User: Which surface of fungal adenosine 5'-monophosphoramidase does this 84-residue minibinder cover?

Target: MKVFESDKTYAFLDINPLSYGHALVIPKYHGAKLTDVPDEHLEELLPVASRIAKATGSENFNILQNNGRIAHQVVDHVHVHMIPKPNEEEGLGVGWPQQQGNKEKLTKLQEEIKSKI

Starting binder: MSRAERLAREIVERAYEREGIFPPQLALVHLHLATDLPTEELVEILRRAINERRGPGREYEFSEEDREGAAEFAREAREYLASQ

Reply: It covers a hydrophobic patch of target strands, including F12, L24 and I26, and loops around target I15, K28 and V75. Every structure and binding effect described here is computed, not measured. Each candidate alters the incumbent, the best design so far. Residues belong to the binder unless labelled as the target's.

User: How do I21->V, L26->A and E65->M affect complex formation?

Reply: It is predicted to be disfavoured, so the start remains the incumbent. I21 sits against target L18, H22 and H81, and L26 against target I26, V75 and H79. Shortening both may leave gaps, but the candidate cannot be placed reliably.

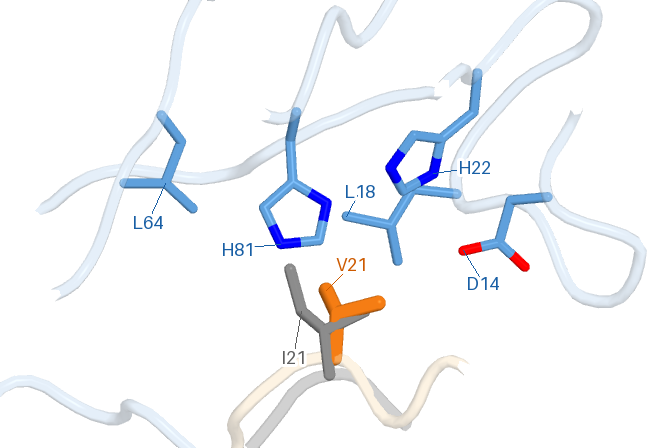
I21->V near target L18, H22 and H81, with the old side chain gray, the new orange and target residues blue. Throughout, dashed lines are the polar contacts of just the one model drawn; the text follows the consensus of the predictions, so the two can differ.

User: Do A15->T, P23->S and H30->Y reduce affinity?

Reply: No, predicted affinity rises, and all three carry forward. Y30 keeps the histidine's contacts with target V75 and D76 and adds target H30. T15 and S23 touch the target more lightly than their predecessors. The larger ring may help, though its contribution is not isolated.

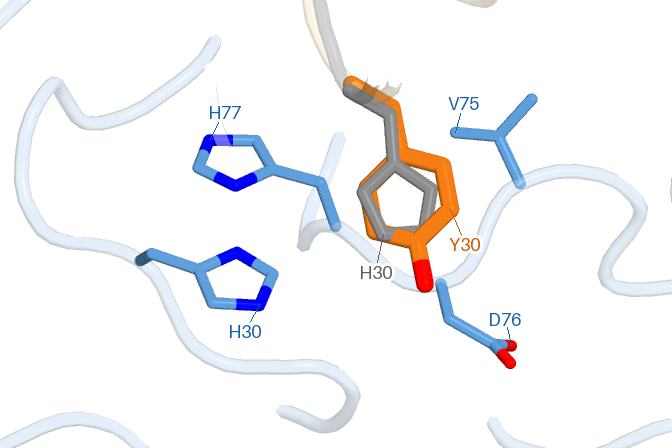
H30->Y beside target H30, V75 and D76.

User: What is the expected effect of E72->L and F73->D?

Reply: Binding is expected to diminish greatly, and the incumbent stays. E72 forms a salt bridge with target K2, while F73 lies against target Y10, I26 and K28. No dependable pose emerges, but aspartate plausibly suits that largely nonpolar site poorly.

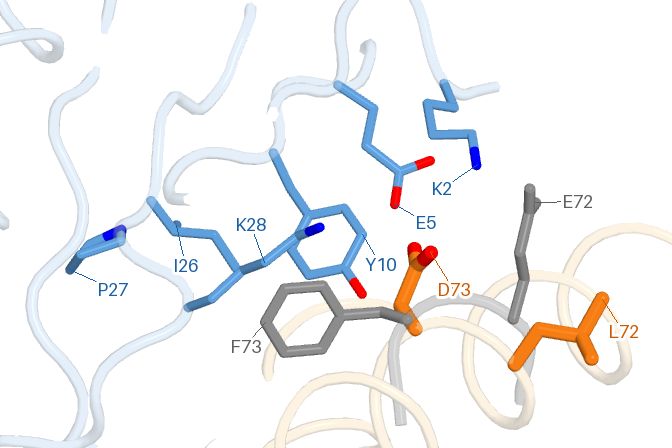
F73->D and E72->L near target K2, Y10 and I26.

User: Does T15->A make association less stable?

Reply: No, modelled association becomes more stable, and this reversion is kept. Both residues only graze target V74, so their contacts do not explain the gain. Alanine's greater helix propensity may steady helix 1.

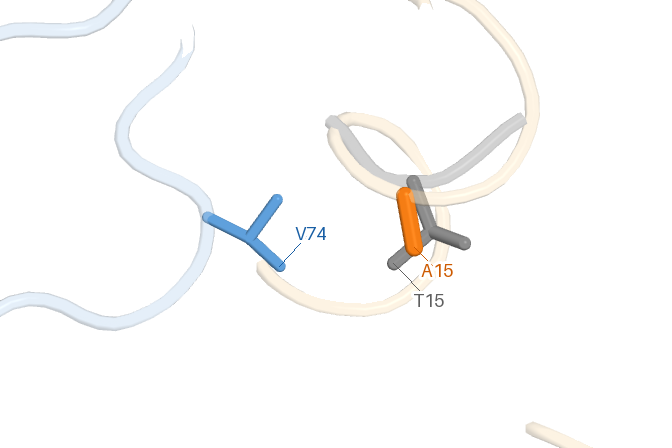
T15->A beside target V74.

User: Predict how E19->G and R54->A affect complex formation.

Reply: It is predicted to be favoured, giving a new incumbent. Position 19 only brushes target H72 and position 54 has no lasting contact, before or after. Elsewhere, S23 gains a hydrogen bond to target D14, and the F22 backbone gains one to target N16. Glycine may let this loop settle differently.

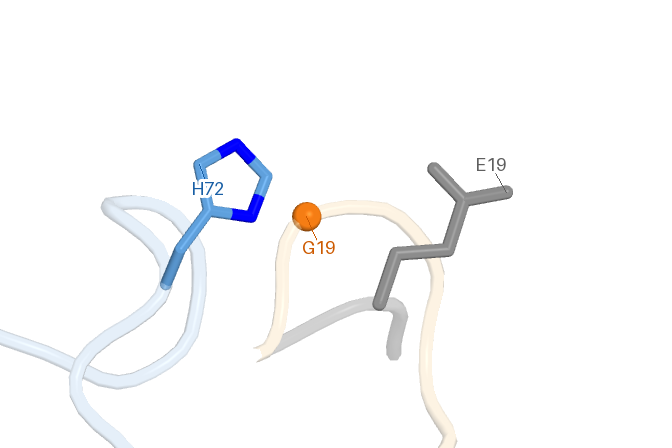
E19->G beside target H72.

User: Do L33->Q and E65->Y lower affinity?

Reply: Yes, predicted affinity falls sharply, so neither is kept. L33 rests against target H77, which glutamine only skims. Y65 trades a hydrogen bond to the backbone of target K2 for contact with target M1, and E76 loses its salt bridge to target K28. Either change could be responsible.

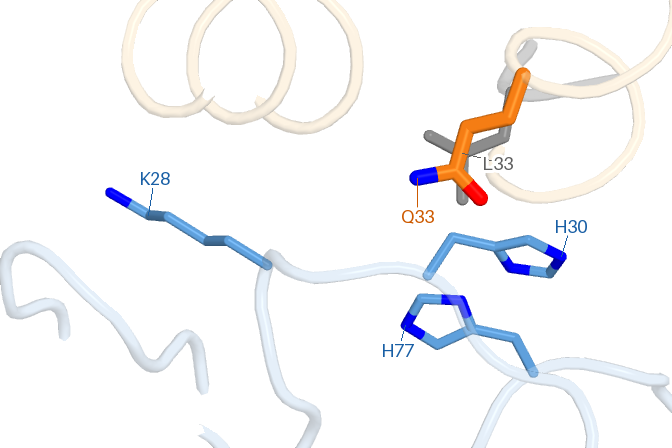
L33->Q near target K28, H30 and H77.

User: What should G19->S, F22->M and D66->S do to binding?

Reply: They are expected to weaken it greatly, and the incumbent holds. Position 22 exchanges its backbone hydrogen bond with target N16 for contact with target V74, and S66 lacks aspartate's bond to the backbone of target M1. S23 also loses its bond to target D14, suggesting a shifted loop.

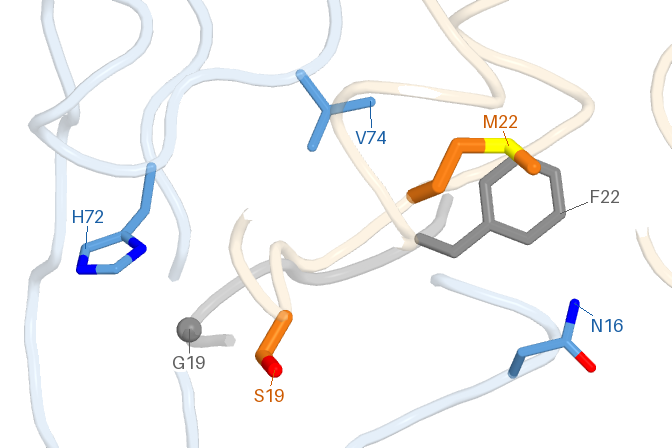
F22->M and G19->S near target N16, H72 and V74.

User: Do L26->K and F62->M destabilise association?

Reply: Yes, computed association is far less stable, and both are discarded. L26 nestles among target L24, I26, V75 and H79, while F62 meets target I15. Burying lysine's charge is probably costly, although the new pose is too uncertain to confirm this.

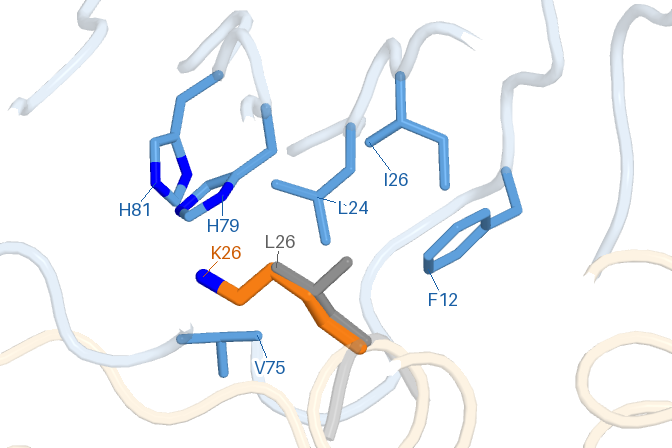
L26->K among target L24, I26, V75 and H79.

User: What happens to complex formation with E65->N and F73->Y?

Reply: It is predicted to be disfavoured, so the incumbent stays. Y73 adds hydrogen bonds to target H77 and the backbone of target P27, but N65 loses the bond to target K2, and L33 leaves target H77. New hydrogen bonds may not repay the cost of removing a hydroxyl from water.

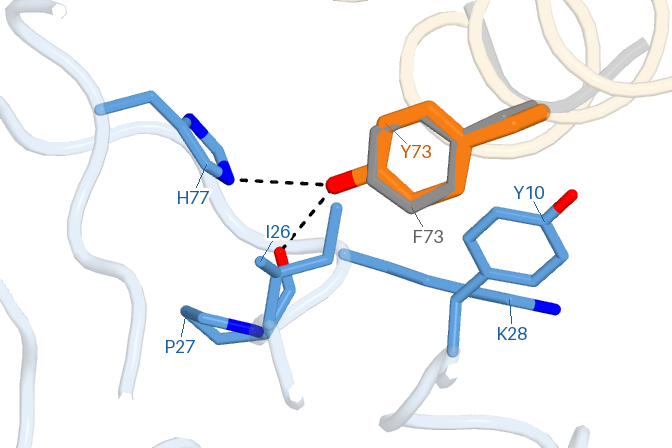
F73->Y near target Y10, P27 and H77.

User: Do Y60->V and F73->E reduce affinity?

Reply: Yes, predicted affinity drops steeply, and neither carries forward. V60 touches target I15 in place of tyrosine's hydrogen bond to target N16. E73 retains contact with target Y10 but loses target I26, P27 and K28, and its charge may repel nearby target E5.

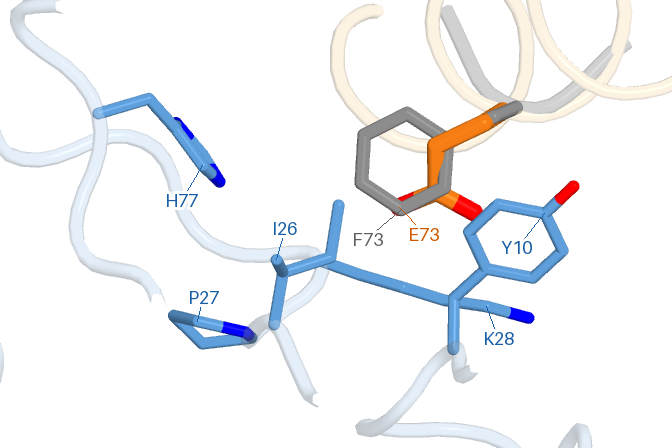
F73->E near target Y10, I26 and K28.

User: What effect on binding is expected from F22->S and L33->H?

Reply: Much weaker binding is expected, leaving the incumbent in place. S22 touches target N16 without the earlier backbone hydrogen bond, and position 33 moves from target H77 to target H30. I11 and I21 also lose hydrophobic contacts, so the disturbance appears to spread.

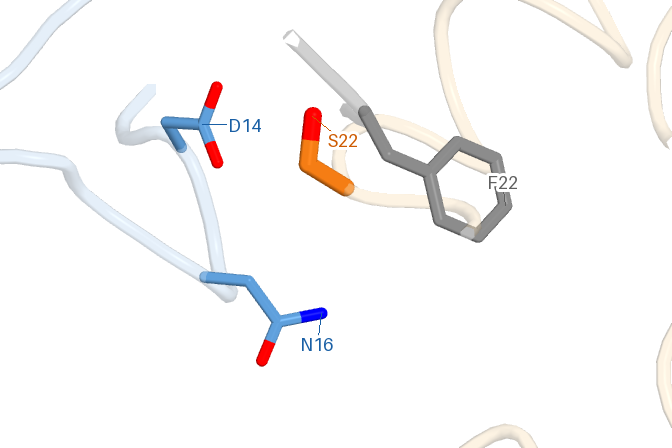
F22->S beside target D14 and N16.

User: Is association less stable with L26->I and Y30->N?

Reply: Yes, it is predicted to be much less stable, and both are dropped. I26 keeps leucine's partners and adds target F12, whereas N30 retains target V75 but loses target H30 and D76. The missing ring is a plausible cause, though isoleucine's branching may also matter.

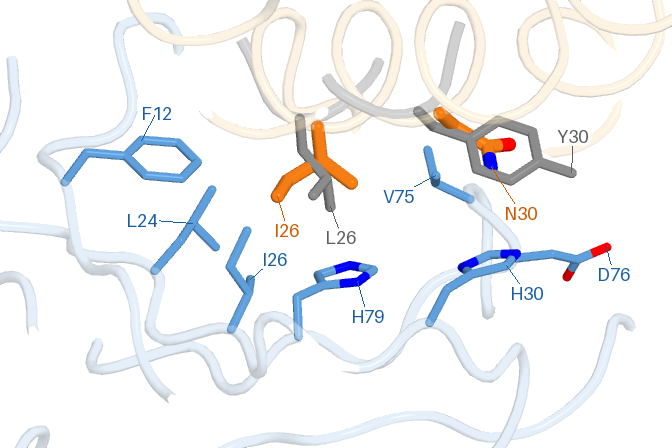
L26->I and Y30->N near target F12, H30, V75 and D76.

User: Predict the outcome of V29->I and L81->Q for complex formation.

Reply: It is predicted to be favoured, and this candidate becomes the incumbent. V29 hardly reaches target I26, while the larger isoleucine sits against target F12 and I26. Q81 preserves contact with target Y29 and adds a hydrogen bond to the backbone of target H30. Y80 also gains contact with target D7, K8 and K28. Both changes may contribute.

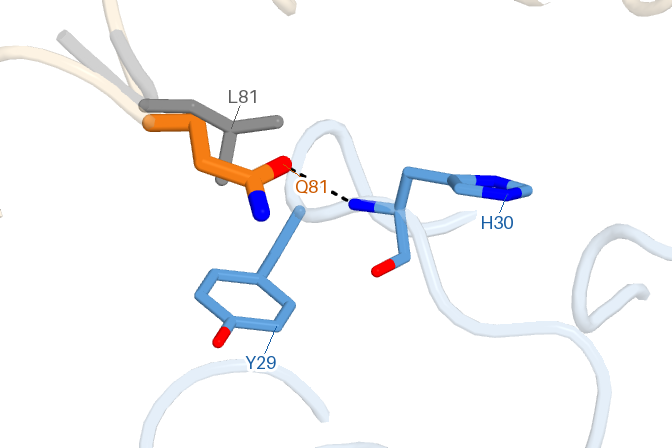
L81->Q beside target Y29 and H30.

User: Do Q25->I, I29->V and Q81->L lower affinity?

Reply: Yes, modelled affinity declines, so the incumbent stands. The two reversions give up the contacts just gained. I25 still touches target F12 and I15, but its side chain cannot reproduce glutamine's hydrogen bonds to the backbone of target L13 and I15.

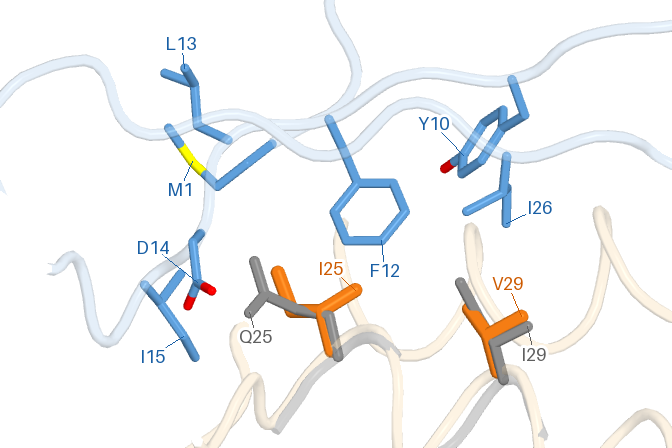
Q25->I and I29->V near target F12, L13, I15 and I26.

User: How are I11->L, P24->Q and Q25->V expected to affect binding?

Reply: They are expected to diminish it greatly, and none is kept. L11 adds contact with target V74, and Q24 replaces proline's packing against target I15 and N16 with a hydrogen bond to the latter. V25 retains only target F12. F22 and S23 lose their hydrogen bonds too, suggesting that this stretch works as a unit.

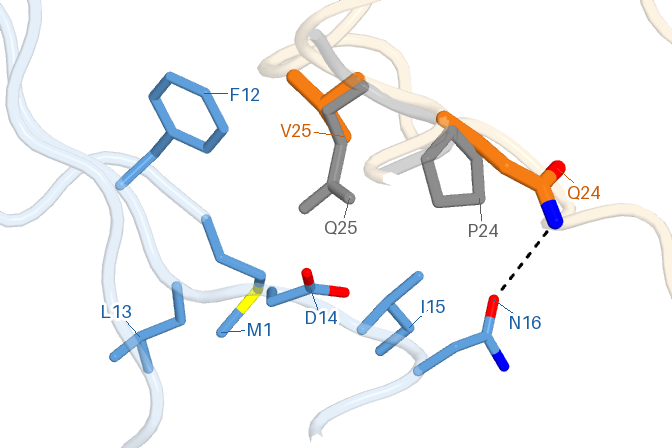
Q25->V and P24->Q near target F12, I15 and N16.

User: Does Q84->A make association less stable?

Reply: No, predicted stability is about the same, and the incumbent keeps Q84. Glutamine touches target H41, whereas alanine touches target Y29. This terminal side chain probably contributes little.

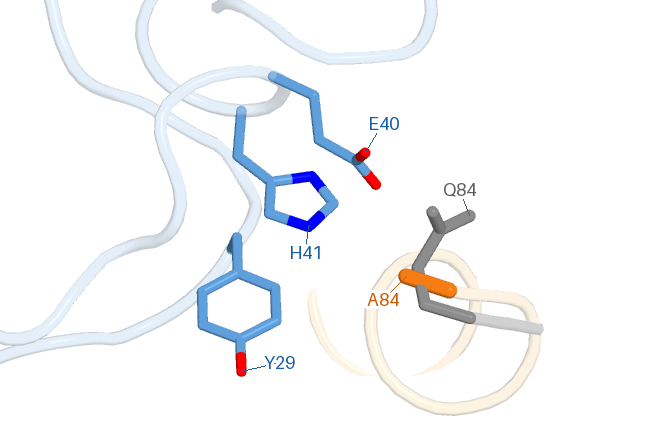
Q84->A near target Y29, E40 and H41.

User: How does complex formation respond to A15->H, F62->M and D66->N?

Reply: It is predicted to be disfavoured, and the incumbent remains. H15 only grazes target V74, as alanine does, and N66 keeps the bond to the backbone of target M1. M62 makes slighter contact with target I15 than phenylalanine, and E17 loses a salt bridge to target R69. These losses may add up.

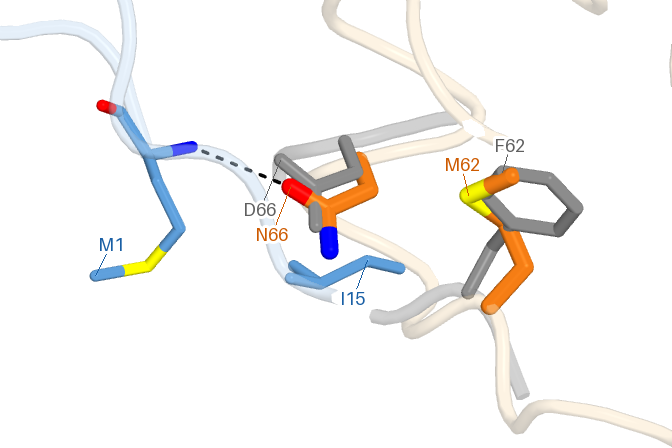
D66->N and F62->M beside target M1 and I15.

User: Which design is best overall?

Reply: The incumbent carrying E19->G, P23->S, V29->I, H30->Y, R54->A and L81->Q is predicted to bind far better than the start, with a confidently modelled interface.

Its sequence: MSRAERLAREIVERAYERGGIFSPQLALIYLHLATDLPTEELVEILRRAINERAGPGREYEFSEEDREGAAEFAREAREYQASQ

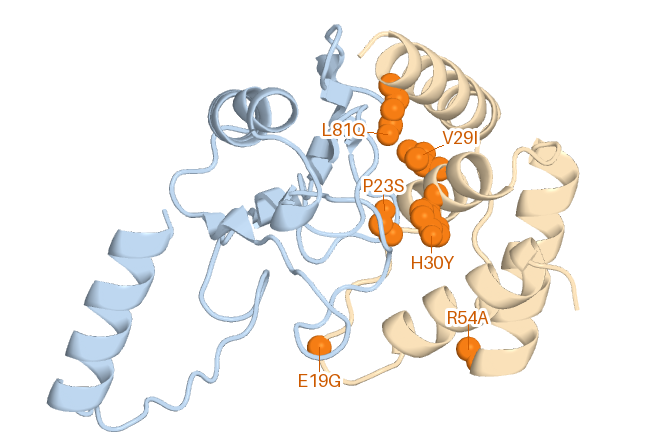
The final complex, with the target pale blue, the binder pale orange and side chains that differ from the start as orange spheres.

User: What does this target want from a binder?

Reply: The predictions favour a hydrophobic centre: leucine at 26, isoleucine at 29 and phenylalanine at 73 around target I26, flanked by tyrosine at 30 on target V75 and leucine at 33 on target H77. Around it, they favour hydrogen bonds from the F22 backbone, S23, Q25 and Y60 to the target stretch L13 to N16, and from Q81 to the backbone of target H30. Small residues appear to suit positions 15 and 19.

Most changes come in groups, so these preferences are largely inferred, although alanine over threonine at 15 is isolated. The predictions argue against charge at 26 or 73, smaller side chains at 26 or 30, polar replacements at 33, and nonpolar replacements that remove Q25's hydrogen bonds.